The target, a polymerase beta nucleotidyltransferase domain-containing protein from Bacteroidota: MESKTTYNTIRQTVEYCLPGCRILLFGSRARGDQDRFSDYDLLIITTSTLTPREKVYWSTRLDRAIVEAIKAPVDLLLNSEDEVRQKQELPGHIIRSAVREGIAL

The starting design, an 83-residue minibinder: SQETEDYFDLFMRQIREAVEEELGEVLKSFPEITQKGVADGIKAVLRSLIDKGASLDELFDAYQAGISFIRALRRSLNRRLLQ

The predicted pose of the binder on its target:
């Protein structure tokens, strides 16, 4: 119940801020080894590639909005579909890990 | 280049804000760790990447890793306070 409500809240918050994004939950909460201090590790995937300035702007706003909505800390990665496609091919890159273990929200 | 330095400045402003926001309270219990020290460590990594000719995309990725490090440090220190 709590997880379902939390995931719905994350989805709604992201859609309000940046319509059309896919969301992957990764990290400890996706693996099931979280504790009460664990962040929600989120990969937010946009349809179009954003400039680094736009990424700073939107990642900051999304972080604040999601934390306020779910009252829990998050750690966001913000990348486009194209960027995820390219970066998941790079050994050791966090995007590769996020895609491999990620759960679609 | 000036574009690279402008992004470096933007990233460091965000890093310093994140350090204060995430770590300001918990670091009161860990005097051996300072906000400046954390920010300077991340700054050194970003500067090293610039010196090695990293792309803006690589620099942004390192910036995001810096933000994640700040949050992981907050979590680690909070866990230590409960022991």
């Amino acid at each position: 119940m709590e997880s379902k409500t939390t995931y719905n809240t994350i989805r709604q918050t992201v859609e309000y801020c940046l319509p059309g994004c896919r969301i992957l939950l990764f990290g400890s909460r996706a693996r099931g080894d979280q504790d009460r201090f664990s962040d929600y590790d989120l990969l937010i995937i946009t349809t179009s590639t954003l400039t680094p300035r736009e990424k700073v702007y939107w990642s900051t706003r999304l972080d604040r909005a999601i934390v306020e909505a779910i009252k829990a800390p998050v750690d966001l990665l913000l990348n486009s579909e194209d960027e995820v496609r390219q970066k998941q091919e790079l050994p050791g890159h966090i995007i590769r890990s996020a895609v491999r273990e990620g759960i679609a929200l | 280049s000036q574009e690279t330095e402008d992004y470096f400045d933007l990233f460091m402003r965000q890093i310093r804000e994140a350090v204060e926001e995430e770590l300001g309270e918990v670091l009161k219990s860990f005097p051996e760790i300072t906000q400046k020290g954390v920010a300077d460590g991340i700054k050194a990594v970003l500067r090293s990447l610039i010196d090695k000719g990293a792309s803006l995309d690589e620099l942004f990725d390192a910036y995001q890793a810096g933000i994640s490090f700040i949050r992981a440090l907050r979590r680690s220190l909070n866990r230590r306070l409960l022991q």

The site on the target comprised a helical patch around P52, K55 and V56, flanked by E83 and K87; a strand from V74 to N79; and an acidic loop carrying D35, F37 and D39. Binder helix 1 lay against the helical patch, while helix 3 ran from that patch along the strand to the loop.

All structures and binding outcomes here were computed predictions, not measurements. Each round made one substitution in the baseline, the best design so far, and only improvements were carried forward.

## Round 1: Y7P

Binder Y7, in helix 1, rested against target P52 and R53. The Y7P variant was predicted to bind far more weakly than the baseline. It could not be placed reliably on the target. Proline removed the aromatic ring and, lacking a backbone NH, may also have disturbed the helix.

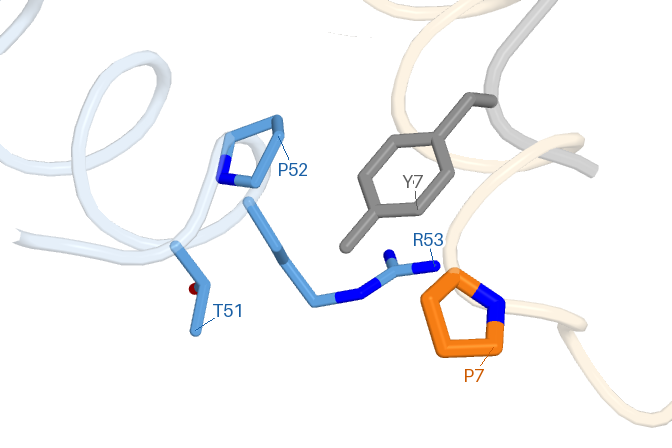
Y7P laid onto the baseline pose, with the old side chain gray, the new one orange, and target T51, P52 and R53 blue. Throughout, dashed lines are the polar contacts of just the one model drawn; a bond that most other predictions lack is treated as absent in the text.

## Round 2: R79E

Late in helix 3, binder R79 formed a salt bridge with target D35 and leaned on target F37. With R79E, predicted binding came out weaker than for the baseline. Glutamate found no lasting partner, and binder R71, R75 and N78 lost some packing. A negative charge probably suited the acidic loop poorly.

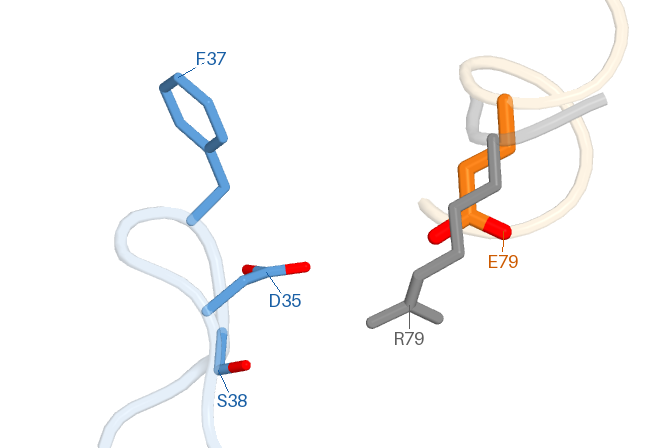
R79E beside target D35, F37 and S38.

## Round 3: F11W

Binder F11, in helix 1, packed against target V56. F11W was predicted to make the design a looser binder. Tryptophan only grazed that valine, and binder Y63 lost contact with it, suggesting that the larger ring did not fit this hydrophobic cluster.

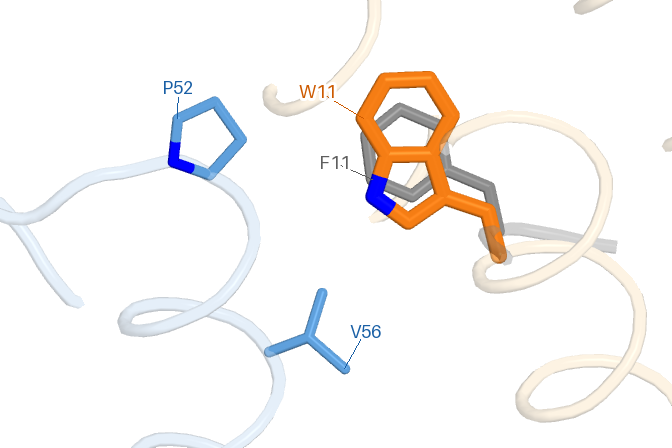
F11W with target P52 and V56.

## Round 4: Q64R

Midway along helix 3, binder Q64 hydrogen-bonded to the backbone of target L76 and touched target L77. Following Q64R, the modelled complex showed greatly impaired binding. Arginine kept the backbone bond and gained a salt bridge to target D63, while binder L56 reached target P52. However, the L77 contact disappeared, and binder L10, Y63 and R71 lost packing. Accommodating the longer side chain apparently cost more than the salt bridge repaid.

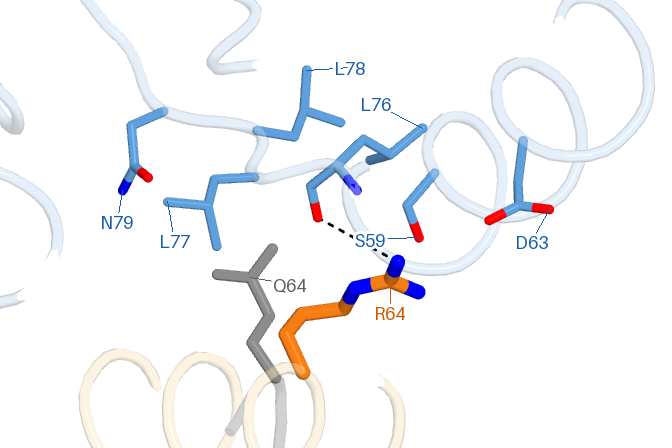
Q64R among target D63, L76, L77 and L78.

## Round 5: R75K

Binder R75, in helix 3, lay against target S38 and D39, forming a salt bridge with the latter. R75K was predicted to strongly disfavor complex formation. Lysine touched target F37 instead, so positive charge alone seemed unable to replace arginine's reach and flat guanidinium group.

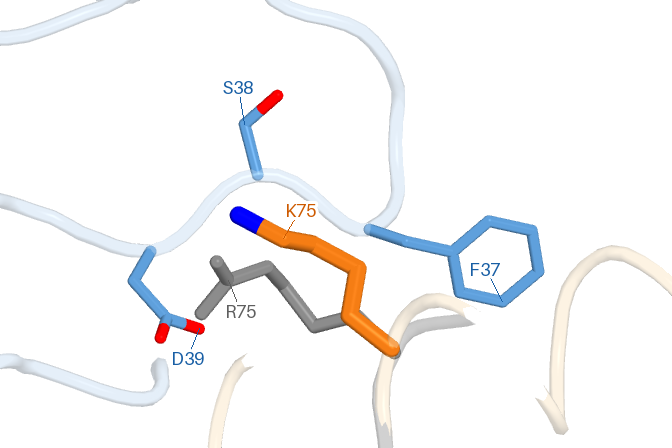
R75K beside target F37, S38 and D39.

## Round 6: N78S

Binder N78, in helix 3, sat against target F37. The N78S variant was expected to bind more weakly than the baseline. Serine still touched the ring, so the contacts offered no clear explanation.

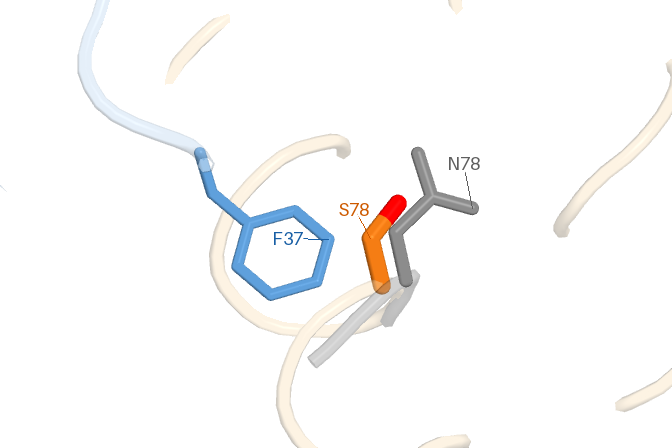
N78S next to target F37.

## Round 7: Y63M

From helix 3, binder Y63 joined the cluster around target V56. With Y63M, computed binding came out about equal to the baseline, and tyrosine was retained. Methionine made the same contact, suggesting that nonpolar surface mattered more here than an aromatic ring.

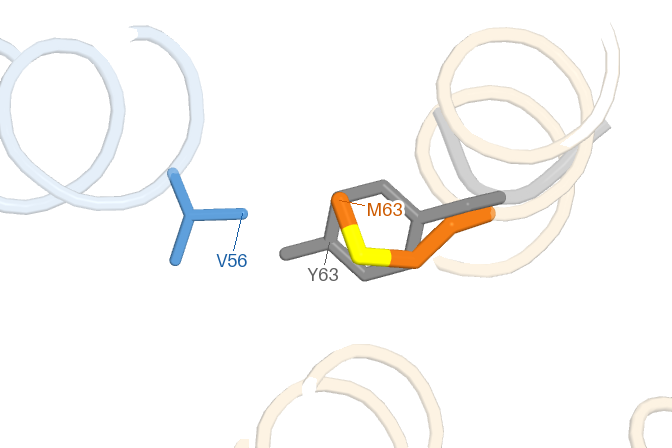
Y63M next to target V56.

## Round 8: Q14M

Binder Q14, in helix 1, also touched target V56. Q14M made the predicted binding neither tighter nor looser, so glutamine stayed. Methionine preserved the contact, although binder L10 slipped off target R53. A flexible side chain of similar size appeared sufficient.

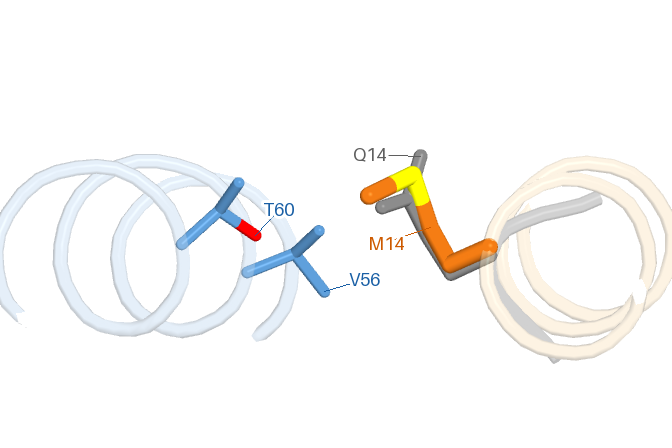
Q14M with target V56 and T60.

## Round 9: Q14W

Binder Q14, still against target V56, was next replaced by tryptophan. Following Q14W, the modelled complex showed much poorer binding. The valine contact survived, but binder R71 stopped packing against target D75. Since methionine had been tolerated, rigid bulk was the likely problem.

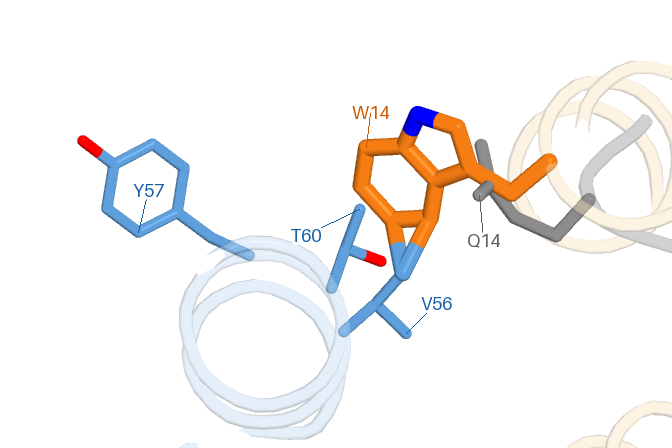
Q14W with target V56, Y57 and T60.

## Round 10: F11R

This substitution put a charge in helix 1 where binder F11 met target V56. F11R was predicted to heavily disfavor complex formation. No dependable binding arrangement emerged. Together with F11W, this suggested that the position needed both hydrophobicity and a suitable size.

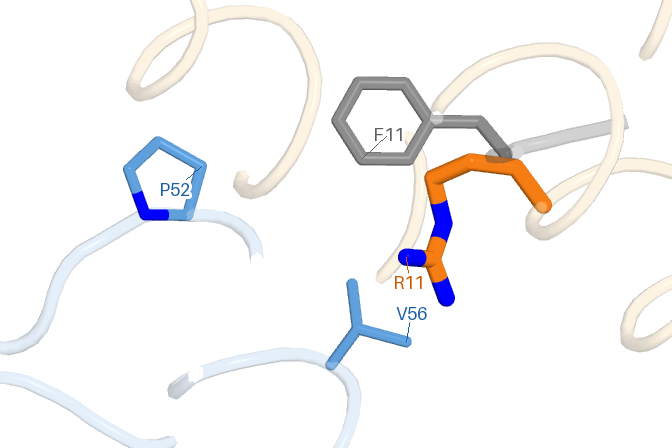
F11R with target P52 and V56.

## Round 11: R79I

Binder R79, the partner of target D35 and F37, became a nonpolar residue. The R79I variant was predicted to bind less tightly than the baseline. Isoleucine kept the packing against the ring but could not form the salt bridge, which probably explained the loss.

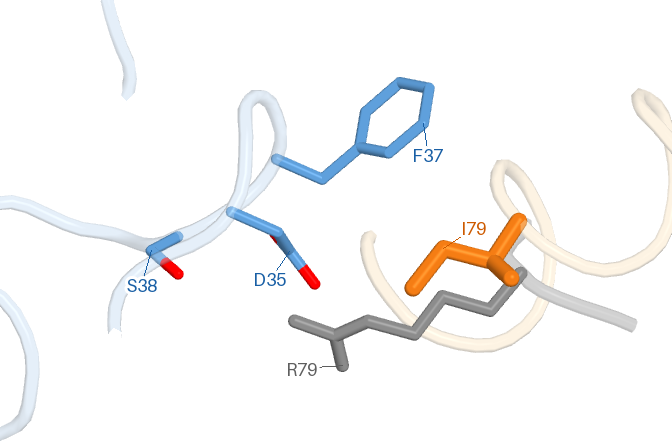
R79I beside target D35, F37 and S38.

## Round 12: R74E

Binder R74, in helix 3, formed a salt bridge with target D39. With R74E, computed binding came out far weaker than for the baseline. The binder's placement became uncertain, plausibly because attraction to the aspartate had turned into repulsion.

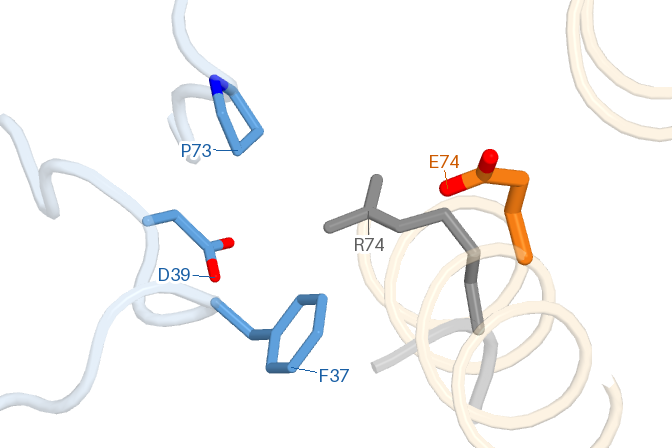
R74E with target F37, D39 and P73.

## Round 13: R74Y

Binder R74, paired with target D39, was then exchanged for an uncharged aromatic residue. R74Y was expected to make a much looser binder. Tyrosine had no consistent contact, binder R71 let go of target D75, and binder N78 left target F37. Losing the arginine's salt bridge thus seemed costly even without charge reversal.

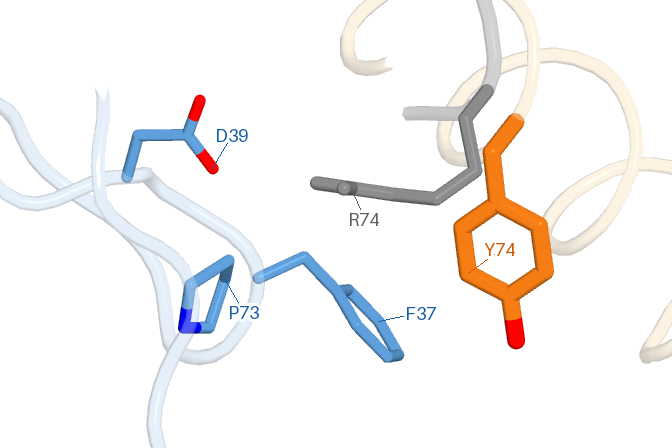
R74Y with target F37, D39 and P73.

## Round 14: D57Q

Early in helix 3, binder D57 formed salt bridges with target K55 and K87 but sat near the negative charge of target E83. Following D57Q, the modelled complex showed improved binding, and this variant became the baseline.

Glutamine hydrogen-bonded to target K55 and the backbone of target L50, and packed against target P52. Binder Q64 gained a hydrogen bond to the backbone of target L78, although binder L10 and Y63 lost touch with target R53 and V56, respectively. Relief from repulsion, together with the new contacts, probably outweighed the lost salt bridges.

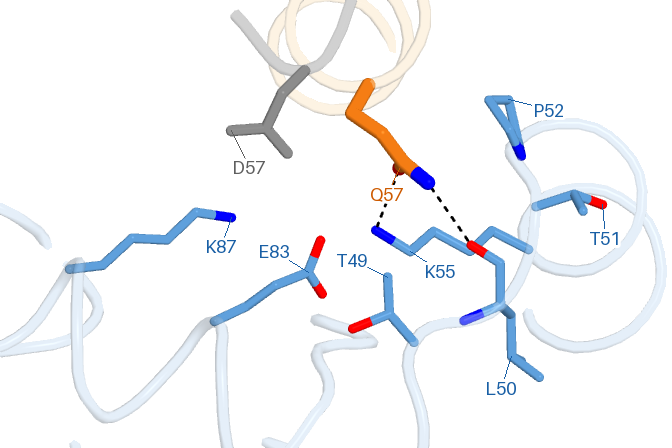
D57Q among target L50, P52, K55, E83 and K87.

## Round 15: L10W

In the new baseline, binder L10 of helix 1 rested on target V56. L10W was predicted to strongly disfavor complex formation. Tryptophan kept that contact and binder L56 reached target P52, but binder Q64 lost its bond to target L78, and binder R71 parted from target D75. The extra bulk may have shifted helix 3 against the strand.

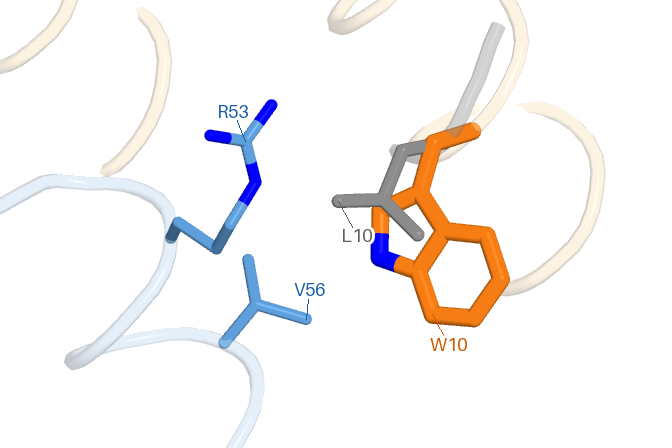
L10W with target R53 and V56.

## Round 16: R79N

Binder R79 still engaged target D35 and F37. The R79N variant was predicted to bind far more weakly than the baseline. Asparagine held no stable contact, binder R75 and N78 came away from target F37, and binder Q64 lost its bond to target L78. As with glutamate and isoleucine, the likely deficit was arginine's combination of length and positive charge.

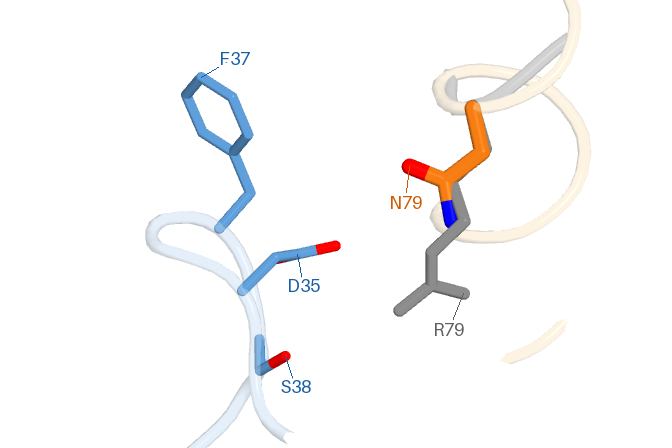
R79N beside target D35, F37 and S38.

## Round 17: R75A

Binder R75 now lay across target F37, S38 and D39, retaining its salt bridge to the aspartate. With R75A, predicted binding came out weaker than for the baseline. Alanine merely brushed target F37 and, like lysine, probably suffered from losing the salt bridge. The contacts did not explain lysine's larger penalty, and the baselines differed.

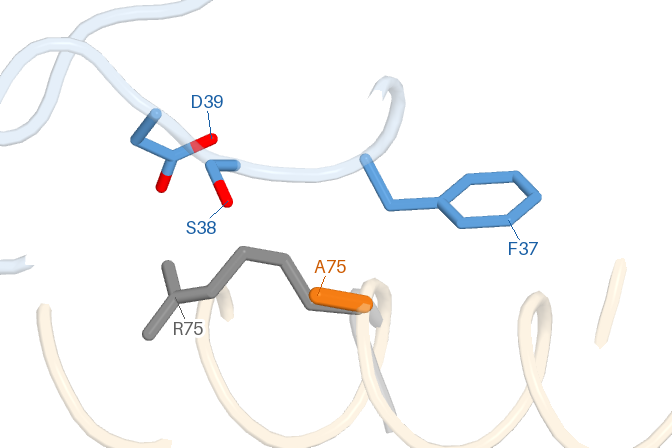
R75A beside target F37, S38 and D39.

## Round 18: L82A

At the end of helix 3, binder L82 touched target R36 and F37. L82A was predicted to make a tighter binder and joined D57Q in the baseline. Alanine kept only the F37 contact, and binder R75 moved off that ring. These losses did not explain the gain, though a small, helix-favoring residue may have sat more easily beside the loop.

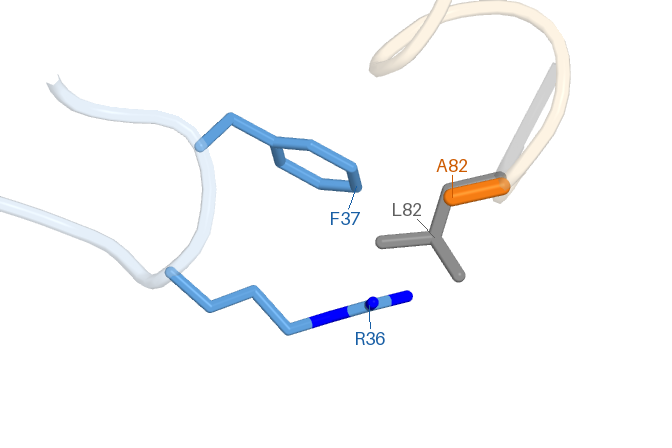
L82A with target R36 and F37.

## Round 19: R71K

Binder R71, in helix 3, formed salt bridges with target D63 and D75, packed against the latter, and hydrogen-bonded to the backbone of target V74. Following R71K, the modelled complex showed improved binding, and the substitution was kept. Lysine preserved everything except the salt bridge to target D75. Its slimmer tip may have fitted better, but the contacts alone did not account for the improvement.

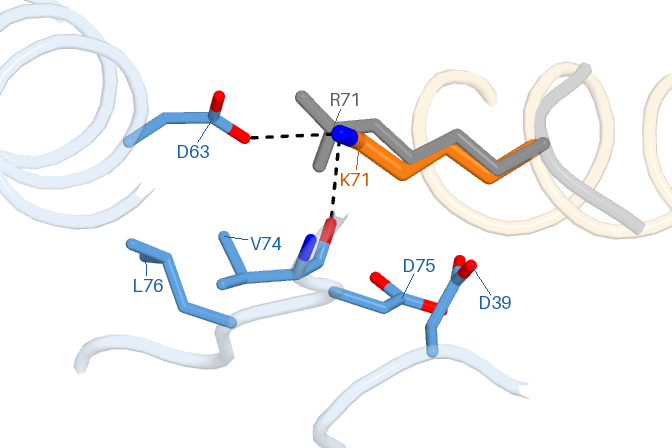
R71K among target D63, V74 and D75.

## The final design

The best design combined D57Q/R71K/L82A: SQETEDYFDLFMRQIREAVEEELGEVLKSFPEITQKGVADGIKAVLRSLIDKGASLQELFDAYQAGISFIKALRRSLNRRLAQ

It was predicted to bind far better than the starting design, with a confidently modelled interface.

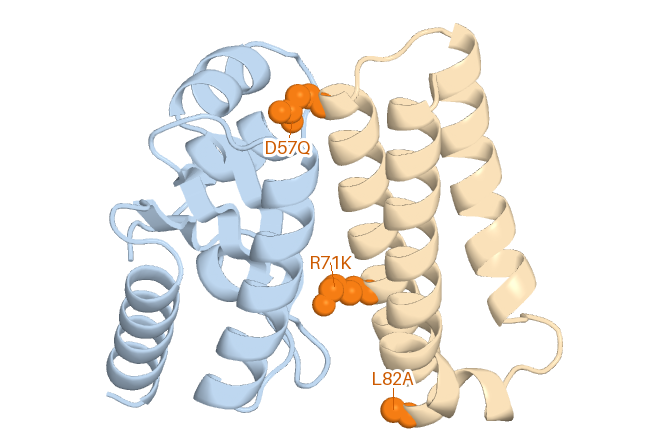
The final complex, with the target pale blue, the binder pale orange, and the side chains of D57Q/R71K/L82A as orange spheres.

## What this target wanted from a binder

At the helical patch around target P52 and V56, the predictions favored closely fitted packing from binder Y7, L10 and F11, alongside F60, which was never varied. Methionine was tolerated at binder positions 14 and 63. Tryptophan at 10, 11 or 14, arginine at 11 and proline at 7 were all disfavored.

Along helix 3, the predictions favored neutral glutamine over aspartate at binder position 57, where the target presented mixed charges. Against the target strand, they preferred glutamine at binder position 64 and lysine at 71, each hydrogen-bonding to the backbone, over arginine at either. Binder D61 and S68, both untested, added polar contacts to target K87 and D75, respectively.

At the acidic loop, the predictions favored arginine at binder positions 74 and 75 for target D39, and at 79 for target D35. Every replacement tried there fared worse, even lysine at 75. Beside target F37, they favored asparagine over serine at binder position 78, and a small alanine over leucine at 82.